Side-chain recognition between a minibinder and YtxJ

The target is the bacillithiol system redox-active protein YtxJ from Myroides.

Target sequence: MNWIELTETAALSEVIANTSTKPCIIFKNSTTCYISKMALRNFERSFTNPTEVACYMVDVKKDRLVSLDIADRFQVQHESPQLLIIADGKVVFHTSHEGIDGVETEKLLLRL

Its site consists of a helical surface and neighbouring loops, and its partner is a 73-residue minibinder.

Starting binder sequence: MEERLRKFIKKEFKDDRKAMKLMFMILDYLMEDMGGNLTEENKEEIIKEIPKEYRKKARKFLDKSLEVQKEER

This is the structural model for those sequences.
């Protein structure tokens, strides 16, 4: 997987604007949490990125401001781990913990 | 160890699909990243990170995992 780190809120604005052209994925991760490691491993093993969307990672502890900005902008409760799909500047899907699945994410992206 | 635990998950949590998915996710990590080496300490760490509604079920699965691990080592 080729993850792009989101470390600044200014970068988030550009990422959202670009979704008018192509959807993206945002994965909220905590590198020290078992549940986040488990979800990330499971996602990476099954997700092939068939539509070649940009995949962004947010470290919820290191880059807490970005993580909270995502929750505030989209009015989606902050969770970790959390996967969001953004299209046309909107969250079209979000899930957390055991709901994070690479195959299901592929299916959703292919229907966009 | 893995096959016994997969069978346990399917039987024990058959009526709670979310719990089943969560336990399979934990099992895959245990087998592939922890080398099948669960301890009482990291069991408690994992349980603390799980949504409260699943903690009793997670403890049941992880206690079973420790039991099976002891029997096969």
């Amino acid at each position: 997987m080729n993850w792009i780190e989101l470390t600044e809120t200014a970068a988030l604005s550009e990422v959202i604007a670009n979704t008018s052209t192509k959807p993206c994925i945002i994965f909220k991760n905590s590198t020290t949490c078992y549940i986040s490691k488990m979800a990330l491993r499971n996602f990476e093993r099954s997700f092939t990125n068939p539509t070649e969307v940009a995949c962004y990672m947010v470290d919820v502890k290191k880059d807490r401001l970005v993580s909270l900005d995502i929750a505030d902008r989209f009015q989606v409760q902050h969770e970790s781990p959390q996967l969001l799909i953004i299209a046309d500047g909107k969250v079209v899907f979000h899930t957390s913990h055991e709901g994070i699945d690479g195959v299901e994410t592929e299916k959703l992206l292919l229907r966009l | 160890m893995e096959e016994r635990l997969r069978k346990f998950i399917k039987k024990e949590f058959k009526d709670d699909r979310k719990a089943m998915k969560l336990m399979f996710m934990i099992l895959d990590y245990l087998m592939e990243d922890m080398g099948g080496n669960l301890t009482e300490e990291n069991k408690e760490e994992i349980i603390k990170e799980i949504p409260k509604e699943y903690r009793k079920k997670a403890r049941k699965f992880l206690d079973k995992s420790l039991e099976v691990q002891k029997e096969e080592r």

On the target, Tyr34, Ile35, Met38 and Ala39 form a largely nonpolar helical patch, bordered by Lys37, Arg41, Asn42 and Arg45. Target loops contribute Thr32, Cys33, His97, Glu98 and Gly99. The starting binder meets this surface mainly through helices 2 and 3.

Every structure and every effect on binding described here is predicted by computation, not measured. Each variant is made from and compared with the current lead, which at first is the starting design.

1. K18Y is predicted to impair binding. Binder Lys18, in helix 2, only grazes target Glu98, and with tyrosine there the binder has no reliable placement. Losing a positive charge near the glutamate may matter, but so light a contact does not fully explain the result.

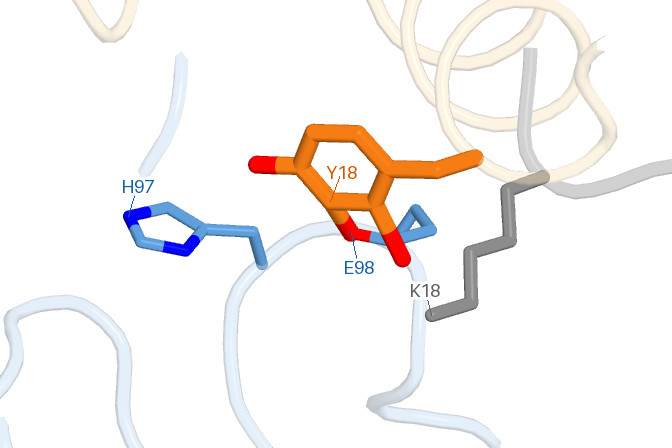
K18Y beside target His97 and Glu98, with the old side chain in gray, the new one in orange and target residues in blue. Only one of the repeated predictions is pictured each time, with dashes for its possible hydrogen bonds; the text follows the consensus of the predictions, so the two can differ.

2. The Y29E variant is a poorer predicted binder. Binder Tyr29, in helix 2, lies against target Tyr34, Lys37 and Met38, whereas the variant's position on the target is uncertain. A short, charged glutamate probably cannot replace the broad packing surface of the ring, even with a target lysine nearby.

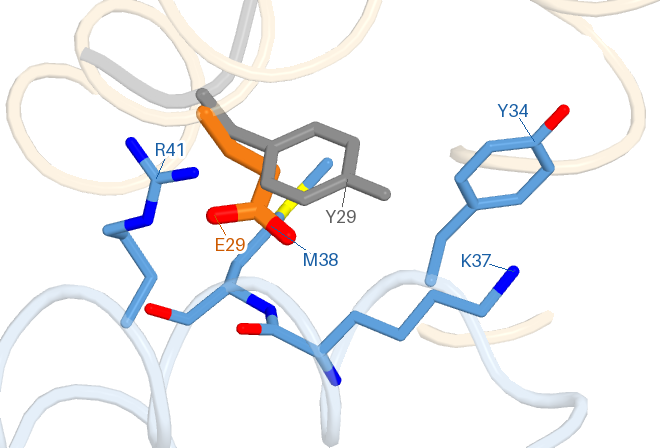
Y29E, with the variant laid onto the earlier design's pose, beside target Tyr34, Lys37, Met38 and Arg41.

3. With M25P, the design is expected to be a weaker binder. Binder Met25 reaches from helix 2 to target Ile35, Met38, Ala39 and Glu98, and no dependable model of the complex emerges with proline. Proline lacks both methionine's reach and a backbone amide hydrogen, so it may cost packing as well as helix stability.

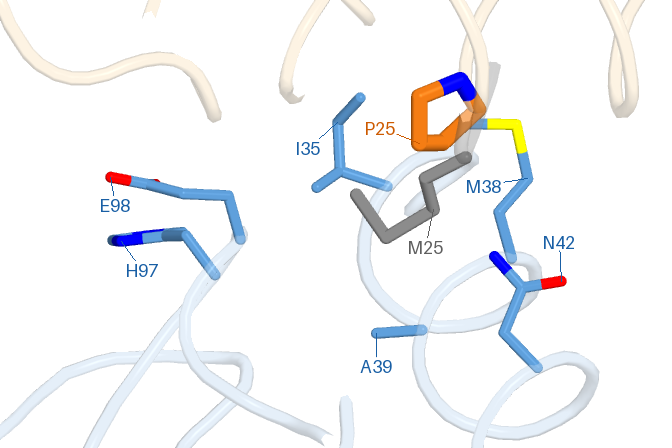
M25P among target Ile35, Met38, Ala39, Asn42, His97 and Glu98.

4. E49F gives a poorer predicted binder. Binder Glu49, in helix 3, rests against target Cys33, Tyr34 and Ile35 and hydrogen-bonds to the backbone of the latter two. The variant cannot be placed with confidence. A phenyl ring cannot make those hydrogen bonds, which plausibly outweighs any added nonpolar surface. The starting design remains the current lead.

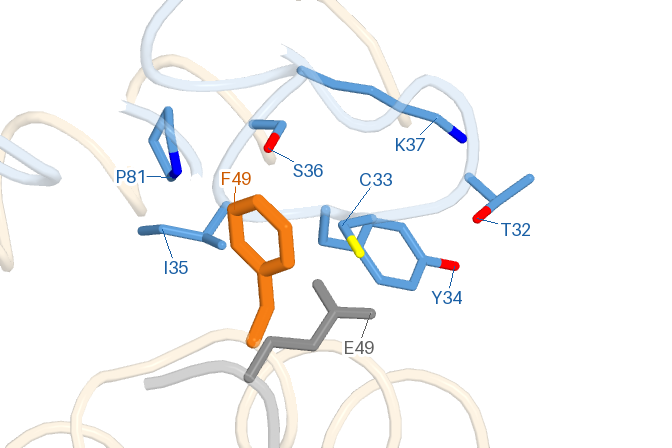
E49F with nearby target residues, including Thr32, Cys33, Tyr34 and Ile35.

5. D33V is predicted to improve binding, and this variant becomes the current lead. Binder Asp33, in helix 2, touches target Arg41 and forms a salt bridge with it. Valine keeps the contact but gives up the charge pairing. It may suit the aliphatic stem of the arginine, and the lost bridge may be dispensable because binder Glu32 already pairs with target Arg41 and Arg45.

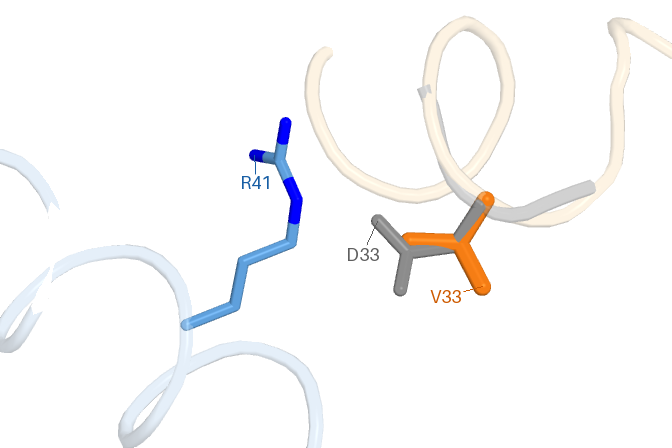
D33V next to target Arg41.

6. The E49K variant is expected to be a much weaker binder than the current lead. Binder Glu49 hydrogen-bonds to the backbone of target Tyr34 and Ile35, and lysine leaves the binding arrangement unresolved. These target residues begin a helix, where exposed amide groups typically favor an acceptor with negative charge. Lysine, a positively charged donor, is probably mismatched on both grounds.

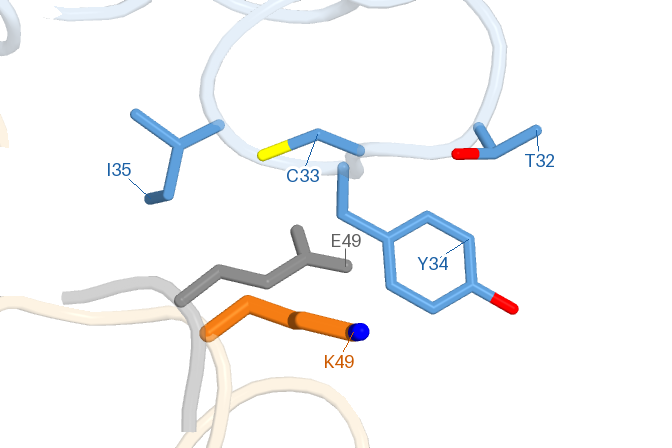
E49K beside target Thr32, Cys33, Tyr34 and Ile35.

7. I26V leaves predicted binding about the same and is not carried forward. Binder Ile26, in helix 2, contacts target Met38, and so does valine. Both side chains are nonpolar and beta-branched, and the extra carbon of isoleucine appears to add little here.

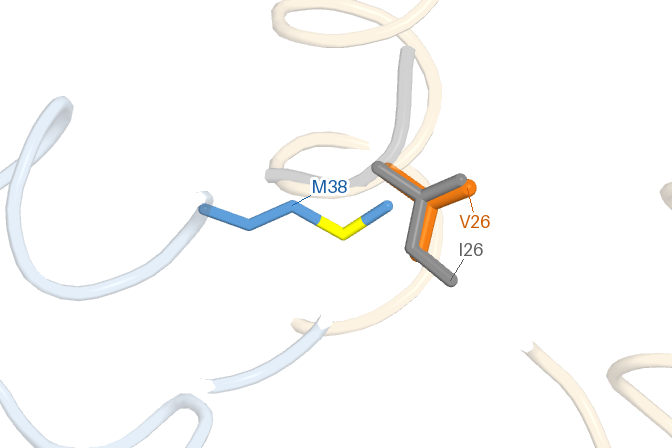
I26V next to target Met38.

8. K21G makes no appreciable difference to predicted binding, so the current lead stands. Binder Lys21, in helix 2, leans on target Glu98, which glycine scarcely reaches. Elsewhere, binder Met25 gains contact with target His97, and binder Tyr29 with target Arg41. Either the lysine contributes little or these adjustments offset its loss.

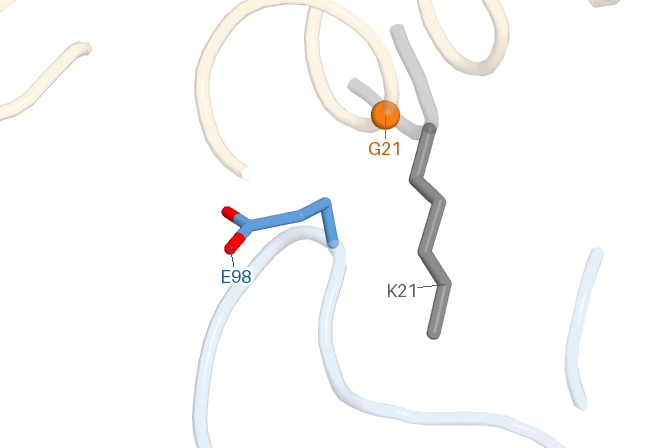
K21G next to target Glu98.

9. E49F, now made on the lead carrying D33V, is predicted to impair binding severely. The substitution again removes the binder carboxylate that engages the backbone of target Tyr34 and Ile35, and again no trustworthy placement results. Since an aromatic and a basic residue both fare poorly, the common cause is probably the loss of those hydrogen bonds.

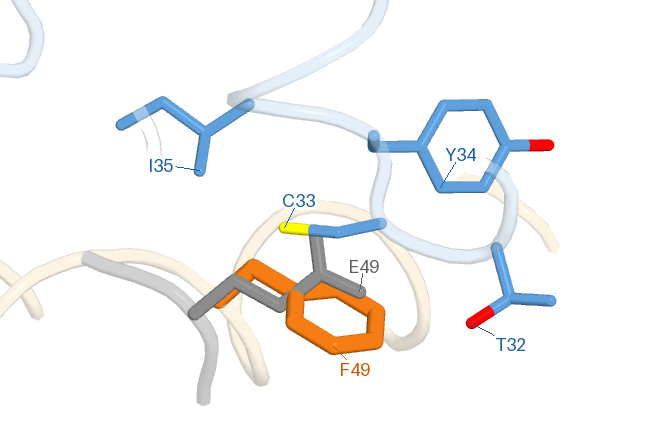
E49F beside target Thr32, Cys33, Tyr34 and Ile35.

10. The M25V variant is a much poorer predicted binder. Binder Met25 spans target Ile35, Met38, Ala39 and Glu98, while the contacts of valine cannot be assigned reliably. Nonpolar character alone seems insufficient. Like proline, valine is shorter than methionine and less at home in a helix, and either property could be responsible.

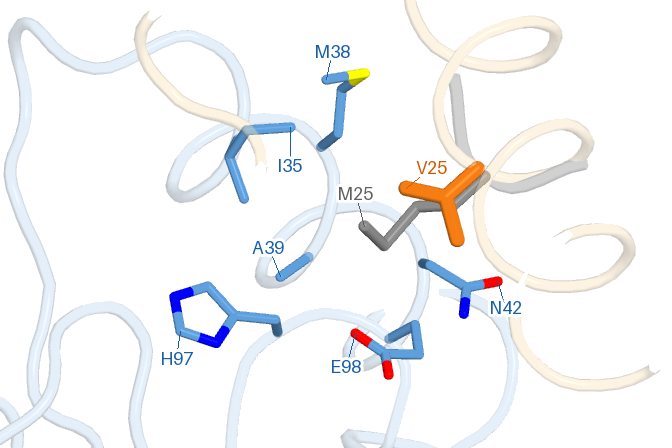
M25V among target Ile35, Met38, Ala39, Asn42, His97 and Glu98.

11. With Y29F, predicted binding is essentially unchanged, and the current lead keeps its tyrosine. Binder Phe29 meets target Tyr34, Lys37 and Met38 just as Tyr29 does. Set beside the glutamate substitution, this suggests that the ring does the useful work and the hydroxyl is optional.

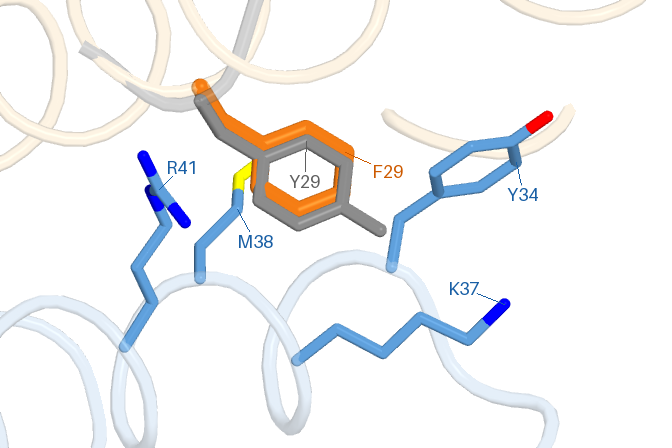
Y29F beside target Tyr34, Lys37, Met38 and Arg41.

12. M34I is predicted to impair binding greatly. Binder Met34, in helix 2, makes only glancing contact with target Tyr34, yet the isoleucine variant has no well-defined place on the target. The contacts do not account for so large an effect. One possibility is that a beta-branched side chain disturbs the binder's own helix packing.

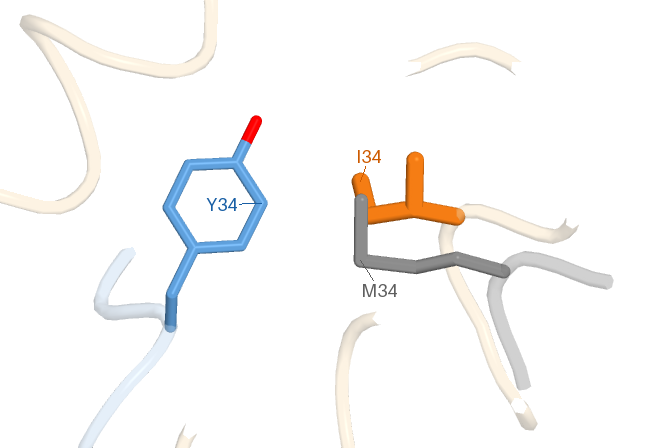
M34I next to target Tyr34.

13. The I26F variant is expected to be a weaker binder. Phenylalanine preserves the contact of binder Ile26 with target Met38, and binder Lys21 gains a hydrogen bond to the backbone of target Glu98. However, binder Met25 parts from target Ile35, binder Asn42 from target Tyr34, and binder Ile46 from target Met38. The larger ring may act as a wedge that holds its neighbours off the surface.

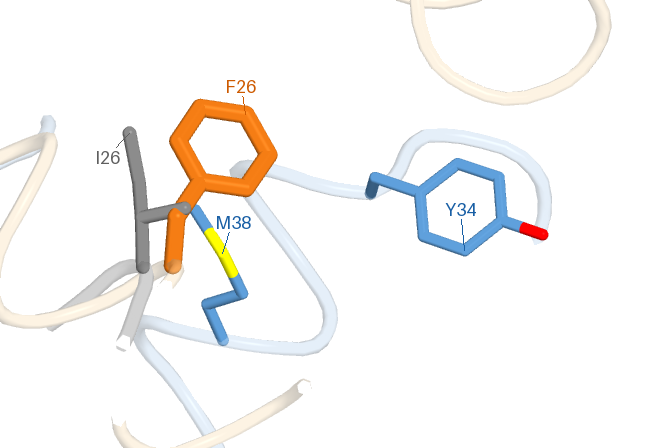
I26F beside target Tyr34 and Met38.

14. I46F yields a poorer predicted binder. Binder Ile46, in helix 3, fits against target Tyr34 and Met38, but with phenylalanine the geometry of the complex is in doubt. The space beside these target side chains probably suits a compact aliphatic group better than a rigid ring.

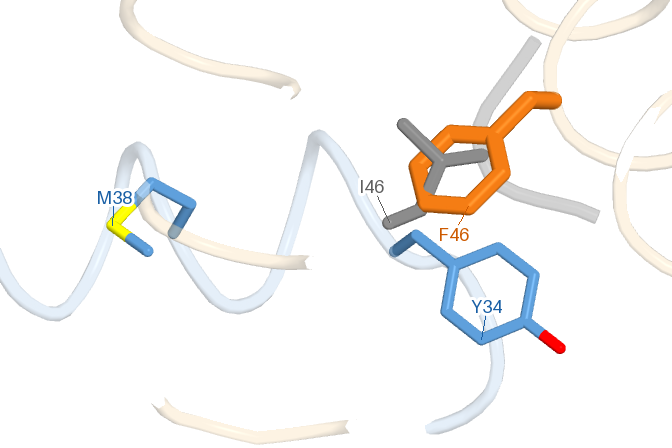
I46F beside target Tyr34 and Met38.

15. With I26A, the design is expected to be a far weaker binder. The substitution removes most of the binder side chain that meets target Met38, and no convincing binding arrangement remains. Position 26 appears to have a preferred size range: isoleucine and valine fit, phenylalanine crowds the interface, and alanine leaves a gap.

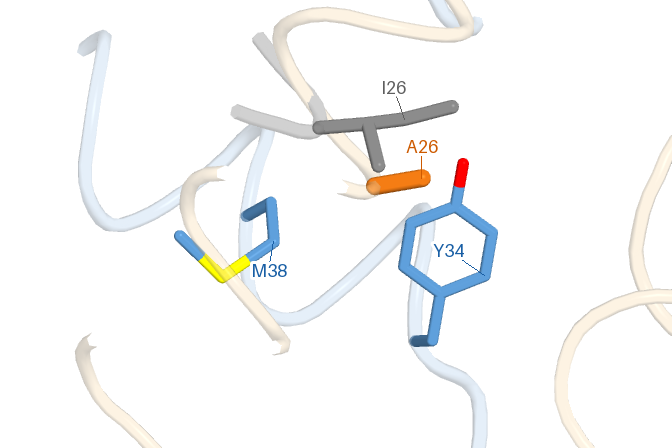
I26A beside target Tyr34 and Met38.

16. The I50L variant is a much better predicted binder and becomes the current lead, retaining D33V. Binder Ile50, in the loop after helix 3, has no consistent target contact, whereas leucine settles against target Ile35. Binder Tyr54, in helix 4, now touches and hydrogen-bonds to target Glu98. Binder Tyr29 exchanges its contact with target Tyr34 for one with Arg41, and binder Met25 loses target Ile35. Moving the side-chain branch outward may let position 50 reach the nonpolar patch and reseat the binder, although the contributions of the new contacts cannot be separated.

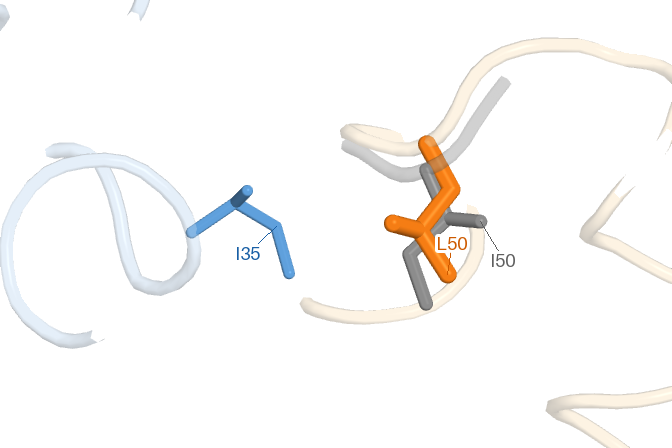
I50L next to target Ile35.

17. Y29E, made on the D33V/I50L lead, is predicted to impair binding sharply. Binder Tyr29 here lies across target Lys37, Met38 and Arg41, and the glutamate variant cannot be positioned reliably. Although the lysine and arginine might seem to invite an acid, they probably serve this position as packing surfaces for a ring.

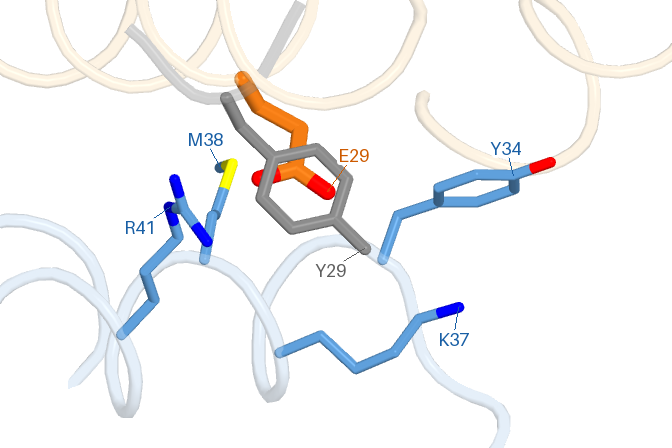
Y29E beside target Tyr34, Lys37, Met38 and Arg41.

18. The E45Q variant is expected to be a stronger binder and becomes the current lead. Binder Glu45, in helix 3, sits against target Tyr34, as does glutamine, so the contacts do not explain the gain. A neutral amide may be easier to shield from water beside the ring, or it may relieve repulsion with binder Glu49 one turn away.

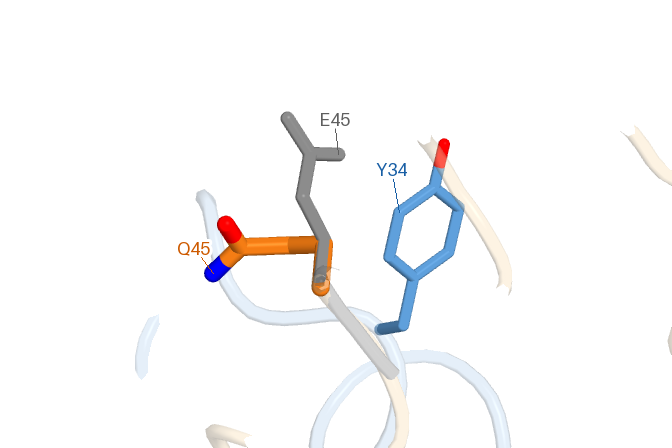
E45Q next to target Tyr34.

The best design of the series carries D33V/E45Q/I50L. It is a much better predicted binder than the starting design, and its interface is modelled with confidence.

Final binder sequence: MEERLRKFIKKEFKDDRKAMKLMFMILDYLMEVMGGNLTEENKEQIIKELPKEYRKKARKFLDKSLEVQKEER

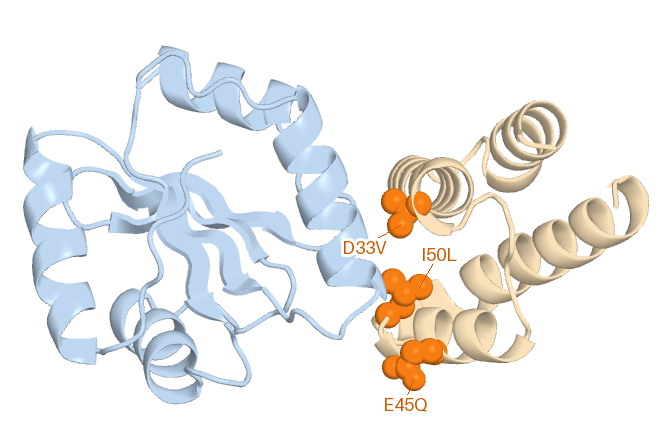
The whole final complex, with the target in pale blue, the binder in pale orange and the side chains that differ from the start (D33V/E45Q/I50L) as orange spheres.

Against this target, the predictions favor closely fitted nonpolar side chains around target Tyr34, Ile35 and Met38. On the binder, that means a long, flexible methionine at 25, isoleucine or valine at 26, an aromatic ring at 29, isoleucine at 46 and leucine at 50. Binder Met34 is also preferred to isoleucine, despite its marginal contact.

Around this core, the predictions favor binder Glu49 as a hydrogen-bond acceptor for the backbone at the start of the target helix. They prefer neutral residues to the original acids at binder positions 33 and 45, with valine beside target Arg41 and glutamine beside target Tyr34. The final model also pairs binder Glu32 with target Arg41 and Arg45, and binder Tyr54 with target Glu98, though no variant tests these binder residues directly.

The binder substitutions to avoid, according to the predictions, are an aromatic or basic residue at 49, glutamate at 29, valine or proline at 25, alanine at 26, phenylalanine at 26 or 46, isoleucine at 34 and tyrosine at 18.